# Fitting a minibinder to a Vibrio acyltransferase

A lone cysteine marks this site, sitting in a helix beside a patch of aromatic side chains from the neighbouring strands. The target is an acyl-CoA N-acyltransferase from Vibrio nigripulchritudo, possibly just one domain of it, and the binder is a 73-residue miniprotein.

Target sequence: MKFRLIKPEHDDFRFHCEQLKTAFANAVDPKTEFEEMRDAVQAQRASFYHLSGKGFSVRFVGQVRDKDYFVWALTGKGIIDATLKGIIPTVKACGYESITYGTYRKGMRRILSGLGFQSIQYQREAVATFHRLEV

Starting binder: LPGLPPRGRELAAKLRREEPGALREVYAAAAEPPPPNPFEFAAELFSLGFDSETVANAVELYRDIIAEQRRRQ

Modelled complex:
């Protein structure tokens, strides 16, 4: 498998950002949320990856929040395998205590529940839901 | 290998082989700019094919380098 760091100075940065937009489709304000994520990547407050391997190809933006790795946005194919074989092992190797996903998508909530993630309650302030797994 | 600095690739290979003095070389590498954060460092090592134990050990040494650099500032 390969993690490719997608840097703002790379010629394909805009192309990769366009592929990630579907992660925000069900947000209250998809454009504003996408632009906040993009600005964080440009400011090096978050990291943007293309993670690929046999049977999976995902794009995700993540950031460290104390002892938790926060996956801000994720889209692509083979999300279960990308999470189990790529993202979680990397979070564990870094010594973080947990991984949290934020999502607007019903299908993503079902995937995370099936992987043993626990819901965290923020639904009153936003449409997004948050799901945490201790690693 | 692409995306990992030449010194980082050499150090990762030594850590994978468990060579003597790899820890001393980690501290010597502290005189060079390390990768921006531990997740980026670990992700590059996994992309090179290192196993989880080797990557975790390398991240521990990487953190020591970062902590030492912050003390000098």
């Amino acid at each position: 498998m390969k993690f490719r760091l997608i840097k703002p100075e790379h010629d394909d940065f805009r192309f990769h950002c366009e592929q990630l937009k579907t992660a925000f489709a069900n947000a209250v304000d998809p454009k504003t949320e996408f632009e906040e994520m993009r600005d964080a990547v440009q400011a090096q407050r978050a990291s943007f990856y293309h993670l690929s391997g046999k049977g999976f190809s995902v794009r995700f933006v993540g950031q460290v929040r104390d002892k938790d790795y926060f996956v801000w946005a994720l889209t692509g194919k083979g999300i279960i395998d990308a999470t189990l074989k790529g993202i979680i092992p990397t979070v564990k190797a870094c010594g973080y205590e947990s991984i949290t996903y934020g999502t607007y998508r019903k299908g993503m909530r079902r995937i995370l529940s099936g992987l043993g993630f626990q819901s965290i309650q923020y639904q009153r302030e936003a449409v997004a839901t948050f799901h945490r797994l201790e690693v | 290998l692409p995306g990992l600095p030449p010194r980082g690739r050499e150090l990762a290979a030594k850590l994978r082989r468990e060579e003597p003095g790899a820890l001393r070389e980690v501290y010597a590498a502290a005189a060079e700019p390390p990768p921006p954060n531990p997740f980026e460092f670990a992700a590059e090592l996994f992309s090179l094919g290192f196993d989880s134990e080797t990557v975790a050990n390398a991240v521990e040494l990487y953190r020591d380098i970062i902590a030492e650099q912050r003390r000098r500032q």

All structures and outcomes here are predicted by computer, and none has been checked in the laboratory. Each step makes one change to the binder and is compared with the best design so far.

## Helix 3 and its surroundings

Step 1. Is F39T bad news for binding?

Prediction: Yes, binding suffers badly. The binder's Phe39, in helix 3, nestles among target Phe3, Tyr49, Phe60, Tyr69, Thr90, Val91 and Cys94. With threonine there, the binder cannot be placed reliably at all. A small, partly polar side chain is probably a poor filling for this largely hydrophobic pocket.

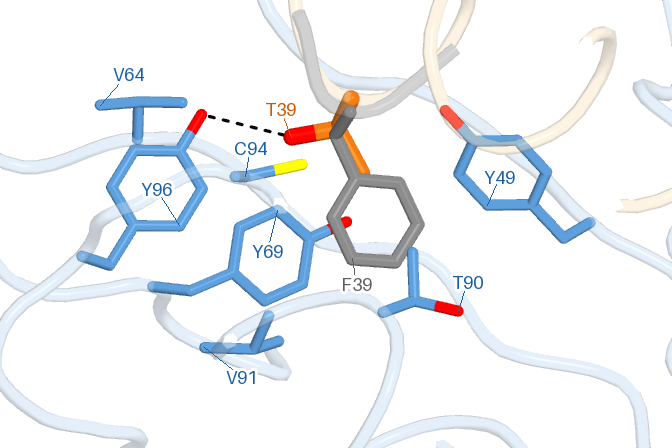
F39T with the old side chain gray, the new one orange and target residues blue, including Tyr49, Tyr69, Val91 and Cys94. These views use one predicted model apiece and draw its polar contacts as dashes; some don't hold up in repeat predictions, and the text doesn't count them.

Step 2. Should A43S be considered a gain-of-binding variant?

Prediction: No, binding is about level. The binder's Ala43, a turn further along helix 3, rests against target Phe3, and serine does the same. The added hydroxyl seems to fit without contributing anything, so alanine stays.

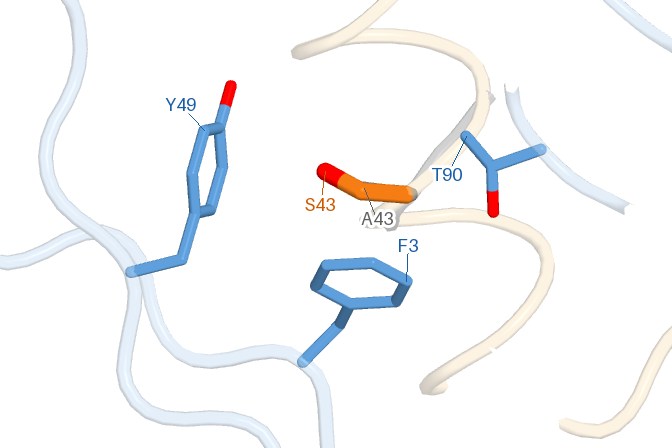
A43S with target Phe3, Tyr49 and Thr90.

Step 3. True or false: S52V would outperform the best design so far.

Prediction: False, it would underperform. In the binder's helix 4, serine and valine alike only graze target Pro89 and Ala93, while binder Ala43 gains contact with target Tyr49. These contacts do not explain the loss.

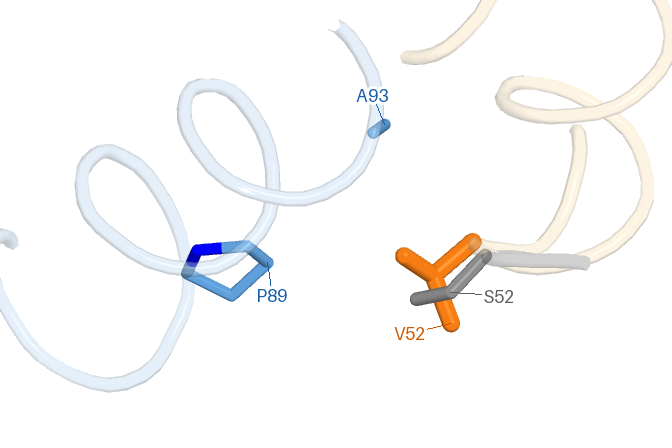
S52V with target Pro89 and Ala93.

Step 4. Does A43G spell trouble for binding?

Prediction: No, it makes little difference. Glycine gives up alanine's packing on target Phe3 and merely brushes Phe3 and Thr90, and binder Ala56 eases off target Ala93. With serine also tolerated, the methyl group at position 43 appears to carry little weight.

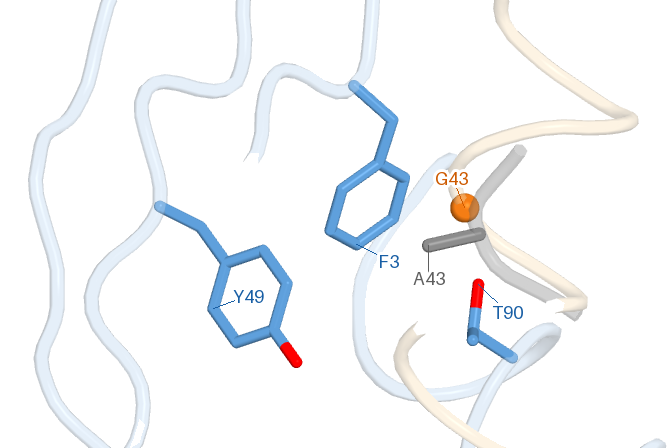
A43G with target Phe3, Tyr49 and Thr90.

Step 5. Does P38A count as a gain-of-binding variant?

Prediction: Yes, it gains a great deal. The binder's Pro38, early in helix 3, only skims target Cys94 and Tyr96, whereas alanine settles against Cys94. Binder Phe39 loses its own contact with that cysteine, but Glu40, Ala43 and Phe46 gain packing on target Ser47, Tyr49 and Phe3, respectively. Removing the rigid proline ring may let the whole helix seat better. P38A is carried forward.

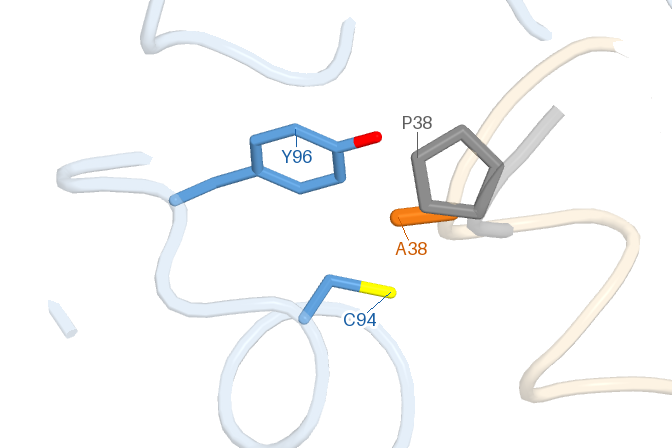
P38A with target Cys94 and Tyr96.

## Helix 4 and the loop before helix 3

Step 6. True or false: adding A56S would beat the best design so far.

Prediction: False, the two would roughly tie. The binder's Ala56, in helix 4, leans on target Ala93, and serine makes only glancing contact there. This small nonpolar contact seems to matter little, and alanine is retained.

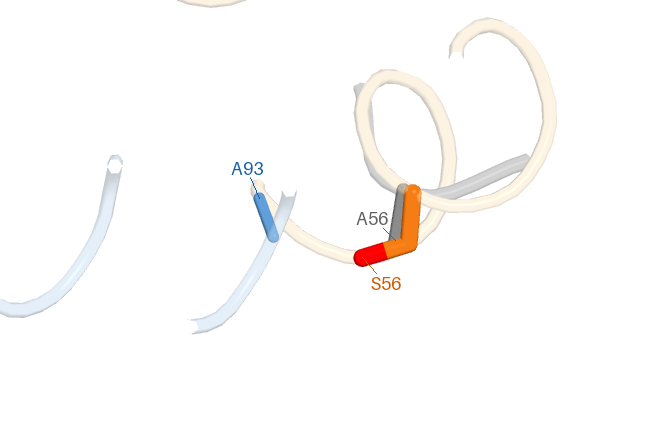
A56S with target Ala93.

Step 7. Is P34R bad news for binding?

Prediction: No, good news: binding rises. Pro34, in the binder's loop, has no lasting contact with the target, while arginine reaches out to form a hydrogen bond with target Gln44. Binder Phe39 regains target Cys94, though binder Val59 loses its packing on that cysteine and binder Asn37 leaves target Val64. The benefit could come from the new bond or from freeing the loop of a proline. P34R joins P38A.

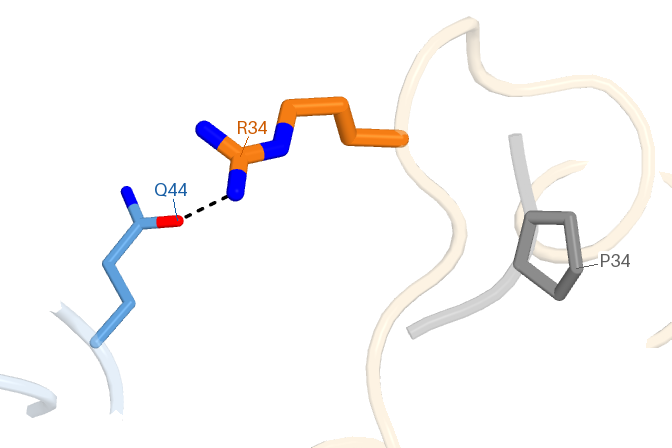
P34R with target Gln44, the old binder laid onto the new pose.

Step 8. With Arg34 in place, should A56S be considered a gain-of-binding variant?

Prediction: No, binding is again neutral. This time serine packs against target Ala93 just as alanine does. Two ties, with and without that packing, suggest that either small residue suits binder position 56.

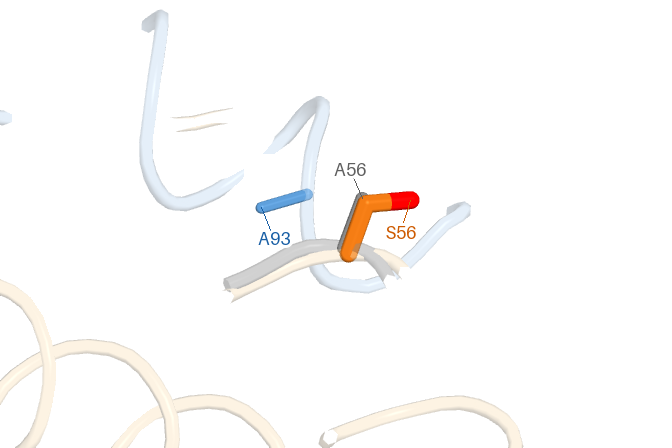
A56S with target Ala93.

Step 9. True or false: R34E would outperform the best design so far.

Prediction: False, they would come out about even. Glutamate reverses the charge on this binder loop position and trades the hydrogen bond to target Gln44 for a faint touch. Neither the bond nor the positive charge looks essential, so the gain in step 7 may owe more to losing proline. Arg34 stays.

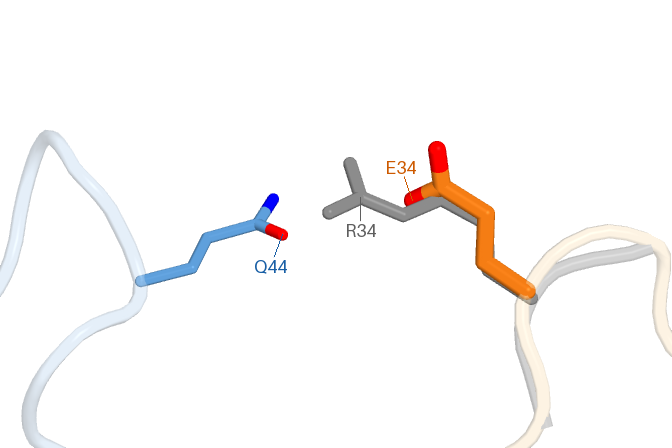
R34E with target Gln44.

Step 10. Does V59F spell trouble for binding?

Prediction: Yes, binding falls steeply. The binder's Val59, in helix 4, now lies just within reach of target Ala93 and Cys94. Phenylalanine presses on Cys94, but binder Phe39 loses that contact and binder Arg63 loses its hydrogen bond to the cysteine's backbone. The ring is probably too bulky, making its own contact at its neighbours' expense.

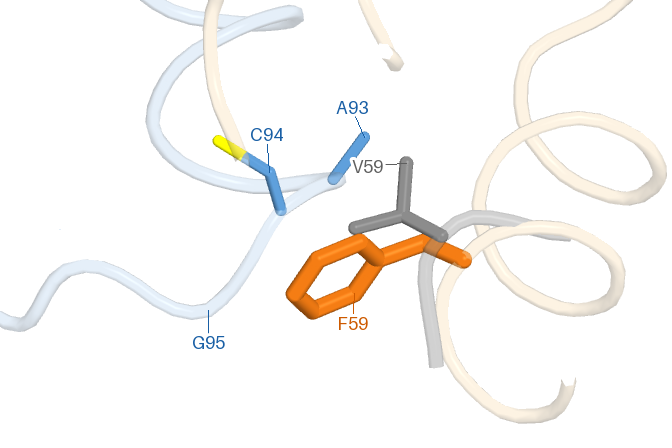
V59F with target Ala93, Cys94 and Gly95.

## The phenylalanines of helix 3

Step 11. Does F46A count as a gain-of-binding variant?

Prediction: No, binding is about unchanged. The binder's Phe46 spreads across target Met1, Phe3, Pro89, Thr90 and Ala93, while alanine only brushes Met1, Phe3 and Thr90. Binder Glu40 and Ser47 gain packing on target Leu5 and Phe3, respectively, which may compensate. A broad contact is not always a necessary one, although Phe46 is kept.

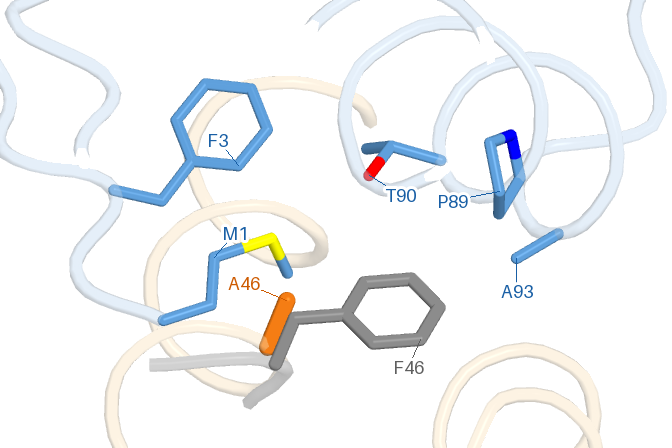
F46A with target Met1, Phe3, Pro89, Thr90 and Ala93.

Step 12. True or false: F46I would beat the best design so far.

Prediction: False, it would fall short. Isoleucine holds target Phe3 and Thr90 but lets go of Met1, Pro89 and Ala93. Binder Glu40 gains target Leu5, while binder Ser47 and Ala56 lose their packing on target Lys2 and Ala93. Since alanine is tolerated, lost bulk is an unlikely explanation; branching close to the backbone may fit awkwardly here.

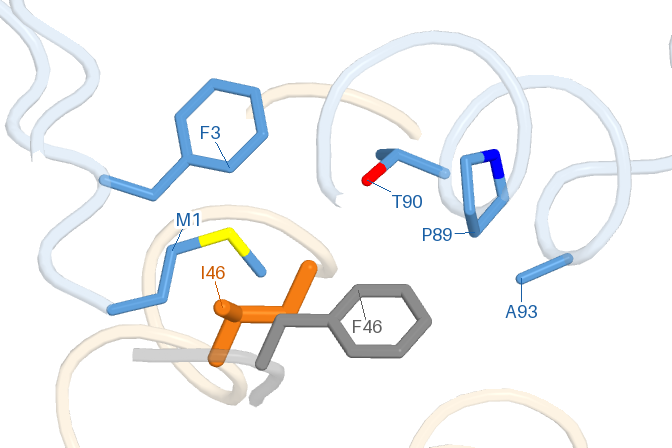
F46I with target Met1, Phe3, Pro89, Thr90 and Ala93.

Step 13. Is F39I bad news for binding?

Prediction: Yes, binding suffers heavily. Isoleucine still meets target Phe3, Tyr49, Tyr69, Val91 and Cys94, but misses Phe60, Thr90 and Tyr96, which the ring reaches in the best design so far. Binder Val59 and Arg63 close in on Cys94, while binder Phe46 comes away from target Pro89, Thr90 and Ala93. Hydrophobicity alone seems insufficient: the pocket appears to need the length and flat shape of the ring.

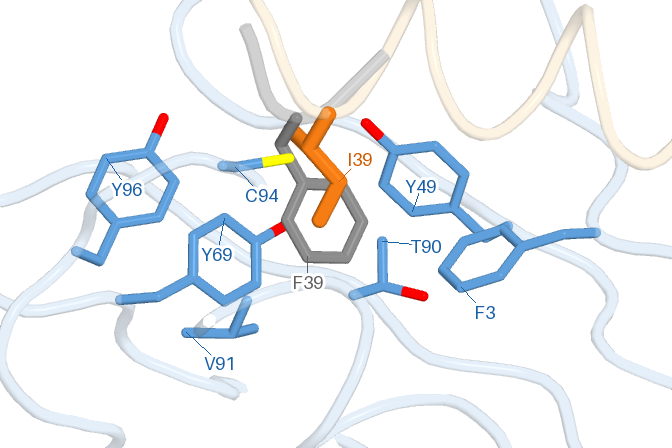
F39I with target Phe3, Tyr49, Tyr69, Val91 and Cys94 among the residues drawn.

Step 14. Should F46Y be considered a gain-of-binding variant?

Prediction: No, it loses binding. Tyrosine keeps target Met1, Phe3 and Thr90 but not Pro89 or Ala93, and binder Val55 also parts from Ala93. New packing by binder Arg34 on target Gln44, and by binder Val59 and Arg63 on target Cys94, does not make up the difference. The hydroxyl may be hard to accommodate, so a misfit at position 46 seems to cost more than a gap.

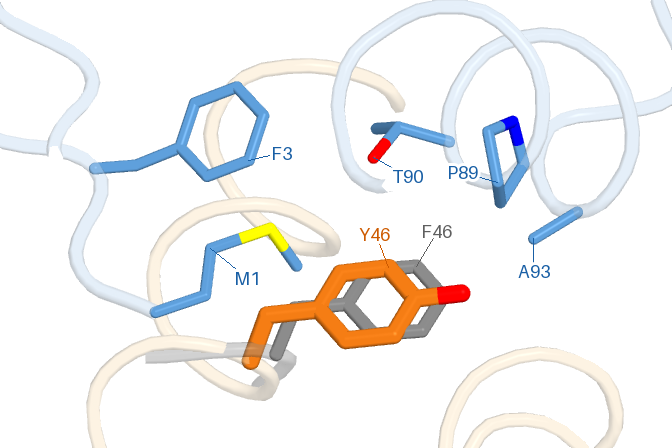
F46Y with target Met1, Phe3, Pro89, Thr90 and Ala93.

Step 15. True or false: F39K would outperform the best design so far.

Prediction: False, it would do far worse. With lysine replacing the ring that sits among the target's aromatic residues, no dependable binding arrangement emerges. Lysine is long, but it lacks a flat face, and burying its charge in this pocket is likely to be costly.

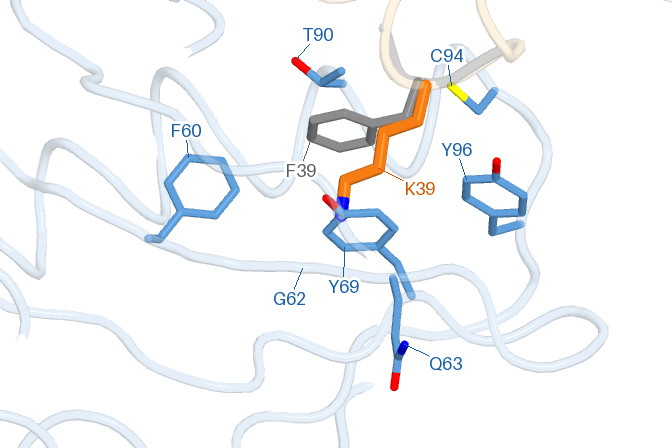
F39K laid onto the earlier design's pose, with target residues including Phe60, Tyr69, Thr90 and Cys94.

## Around the target's Cys94 and Gln44

Step 16. Does R63K spell trouble for binding?

Prediction: No, the effect is neutral. The binder's Arg63, in helix 4, donates a hydrogen bond to the backbone of target Cys94, and lysine preserves it. Either long, positively charged donor seems able to reach the backbone carbonyl. Arginine remains.

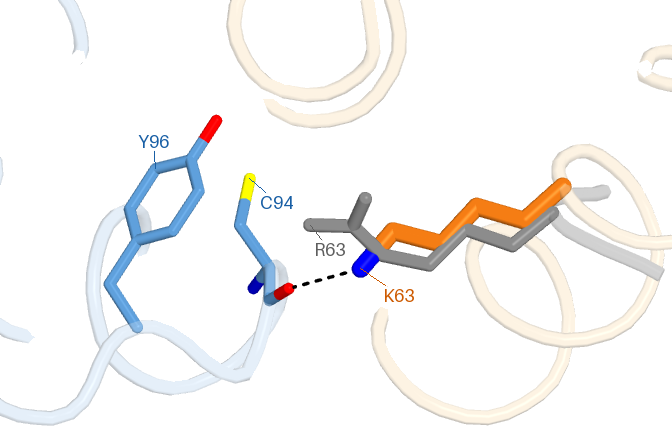
R63K with target Cys94 and Tyr96.

Step 17. Does F39A count as a gain-of-binding variant?

Prediction: No, it loses binding by a wide margin. Where the ring packs closely, alanine only grazes target Tyr49, Tyr69, Thr90, Cys94 and Tyr96, and binder Glu40's added contact with target Leu5 is no substitute. The pocket is presumably left largely empty. Trimming a phenylalanine to alanine is tolerated at binder position 46, but not here.

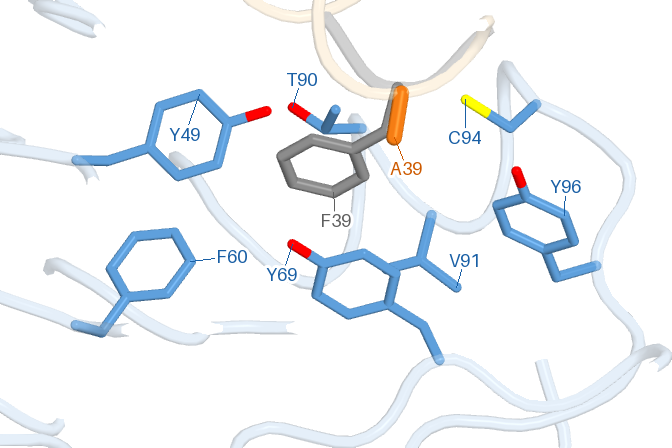
F39A with target Tyr49, Phe60, Tyr69, Val91 and Cys94 among the residues drawn.

Step 18. True or false: V59A would beat the best design so far.

Prediction: False, it would trail far behind. Valine lightly touches target Ala93 and Cys94, and alanine keeps only the light touch on Ala93. Binder Phe46 and Val55 both lose their packing on Ala93. With larger and smaller residues both faring badly, valine may act as a spacer that positions the binder's helices, a bigger role than its own contacts suggest.

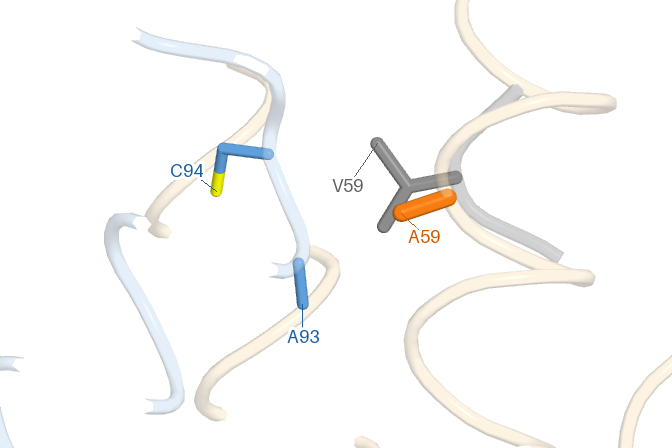
V59A with target Ala93 and Cys94.

Step 19. Is N37K bad news for binding?

Prediction: No, binding improves. Asn37, in the binder's loop, only skirts target Ser47. Lysine forms a hydrogen bond with the backbone of target Gln44, and binder Glu40 gains packing on target Leu5. The longer side chain probably spans a distance that asparagine cannot. N37K is carried forward.

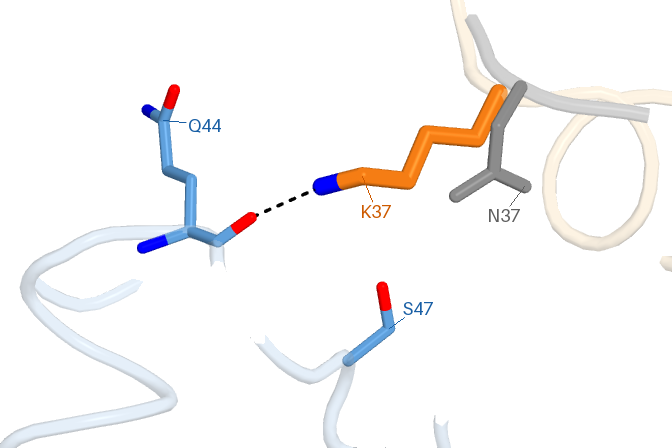
N37K with target Gln44 and Ser47.

## What this target wants from a binder

The best design overall carries P34R/N37K/P38A. It is predicted to bind far better than the starting binder, with a confidently modelled interface.

Final binder: LPGLPPRGRELAAKLRREEPGALREVYAAAAEPRPPKAFEFAAELFSLGFDSETVANAVELYRDIIAEQRRRQ

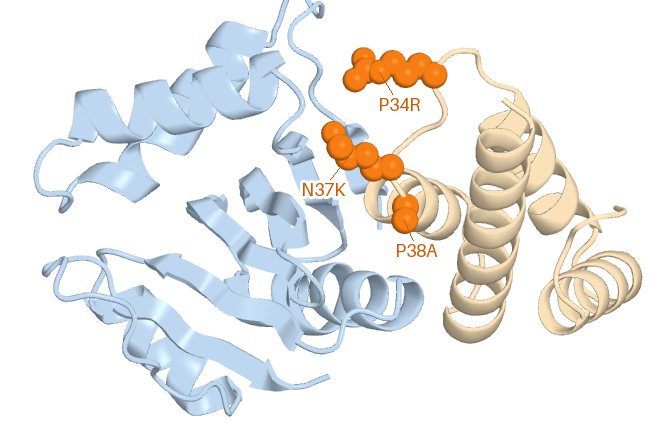
The whole final complex, with the target pale blue, the binder pale orange and the side chains that differ from the start shown as orange spheres.

Above all, the predictions favor phenylalanine at binder position 39, in the pocket formed by target Tyr49, Phe60, Tyr69, Thr90, Val91 and Cys94. Threonine, isoleucine, lysine and alanine all fare far worse. They also favor valine at binder position 59, where both phenylalanine and alanine are heavily penalized.

Where the binder's loop leads into helix 3, the predictions prefer alanine to proline at 38, a long polar residue such as arginine or glutamate to proline at 34, and lysine at 37 to reach the backbone of target Gln44. All the improvements come from this short stretch.

The rest of the modelled interface includes hydrogen bonds from binder Glu40 to target Ser47 and from binder Ser47 to the backbone of target Phe3, along with binder Val55 packing on target Ala93; none of these binder residues is varied. Among the other binder positions, 63 accepts arginine or lysine as a donor to the Cys94 backbone, and 43 and 56 tolerate the small residues tried. Position 46 accepts phenylalanine or alanine, but the predictions advise against isoleucine or tyrosine there, and against valine at 52.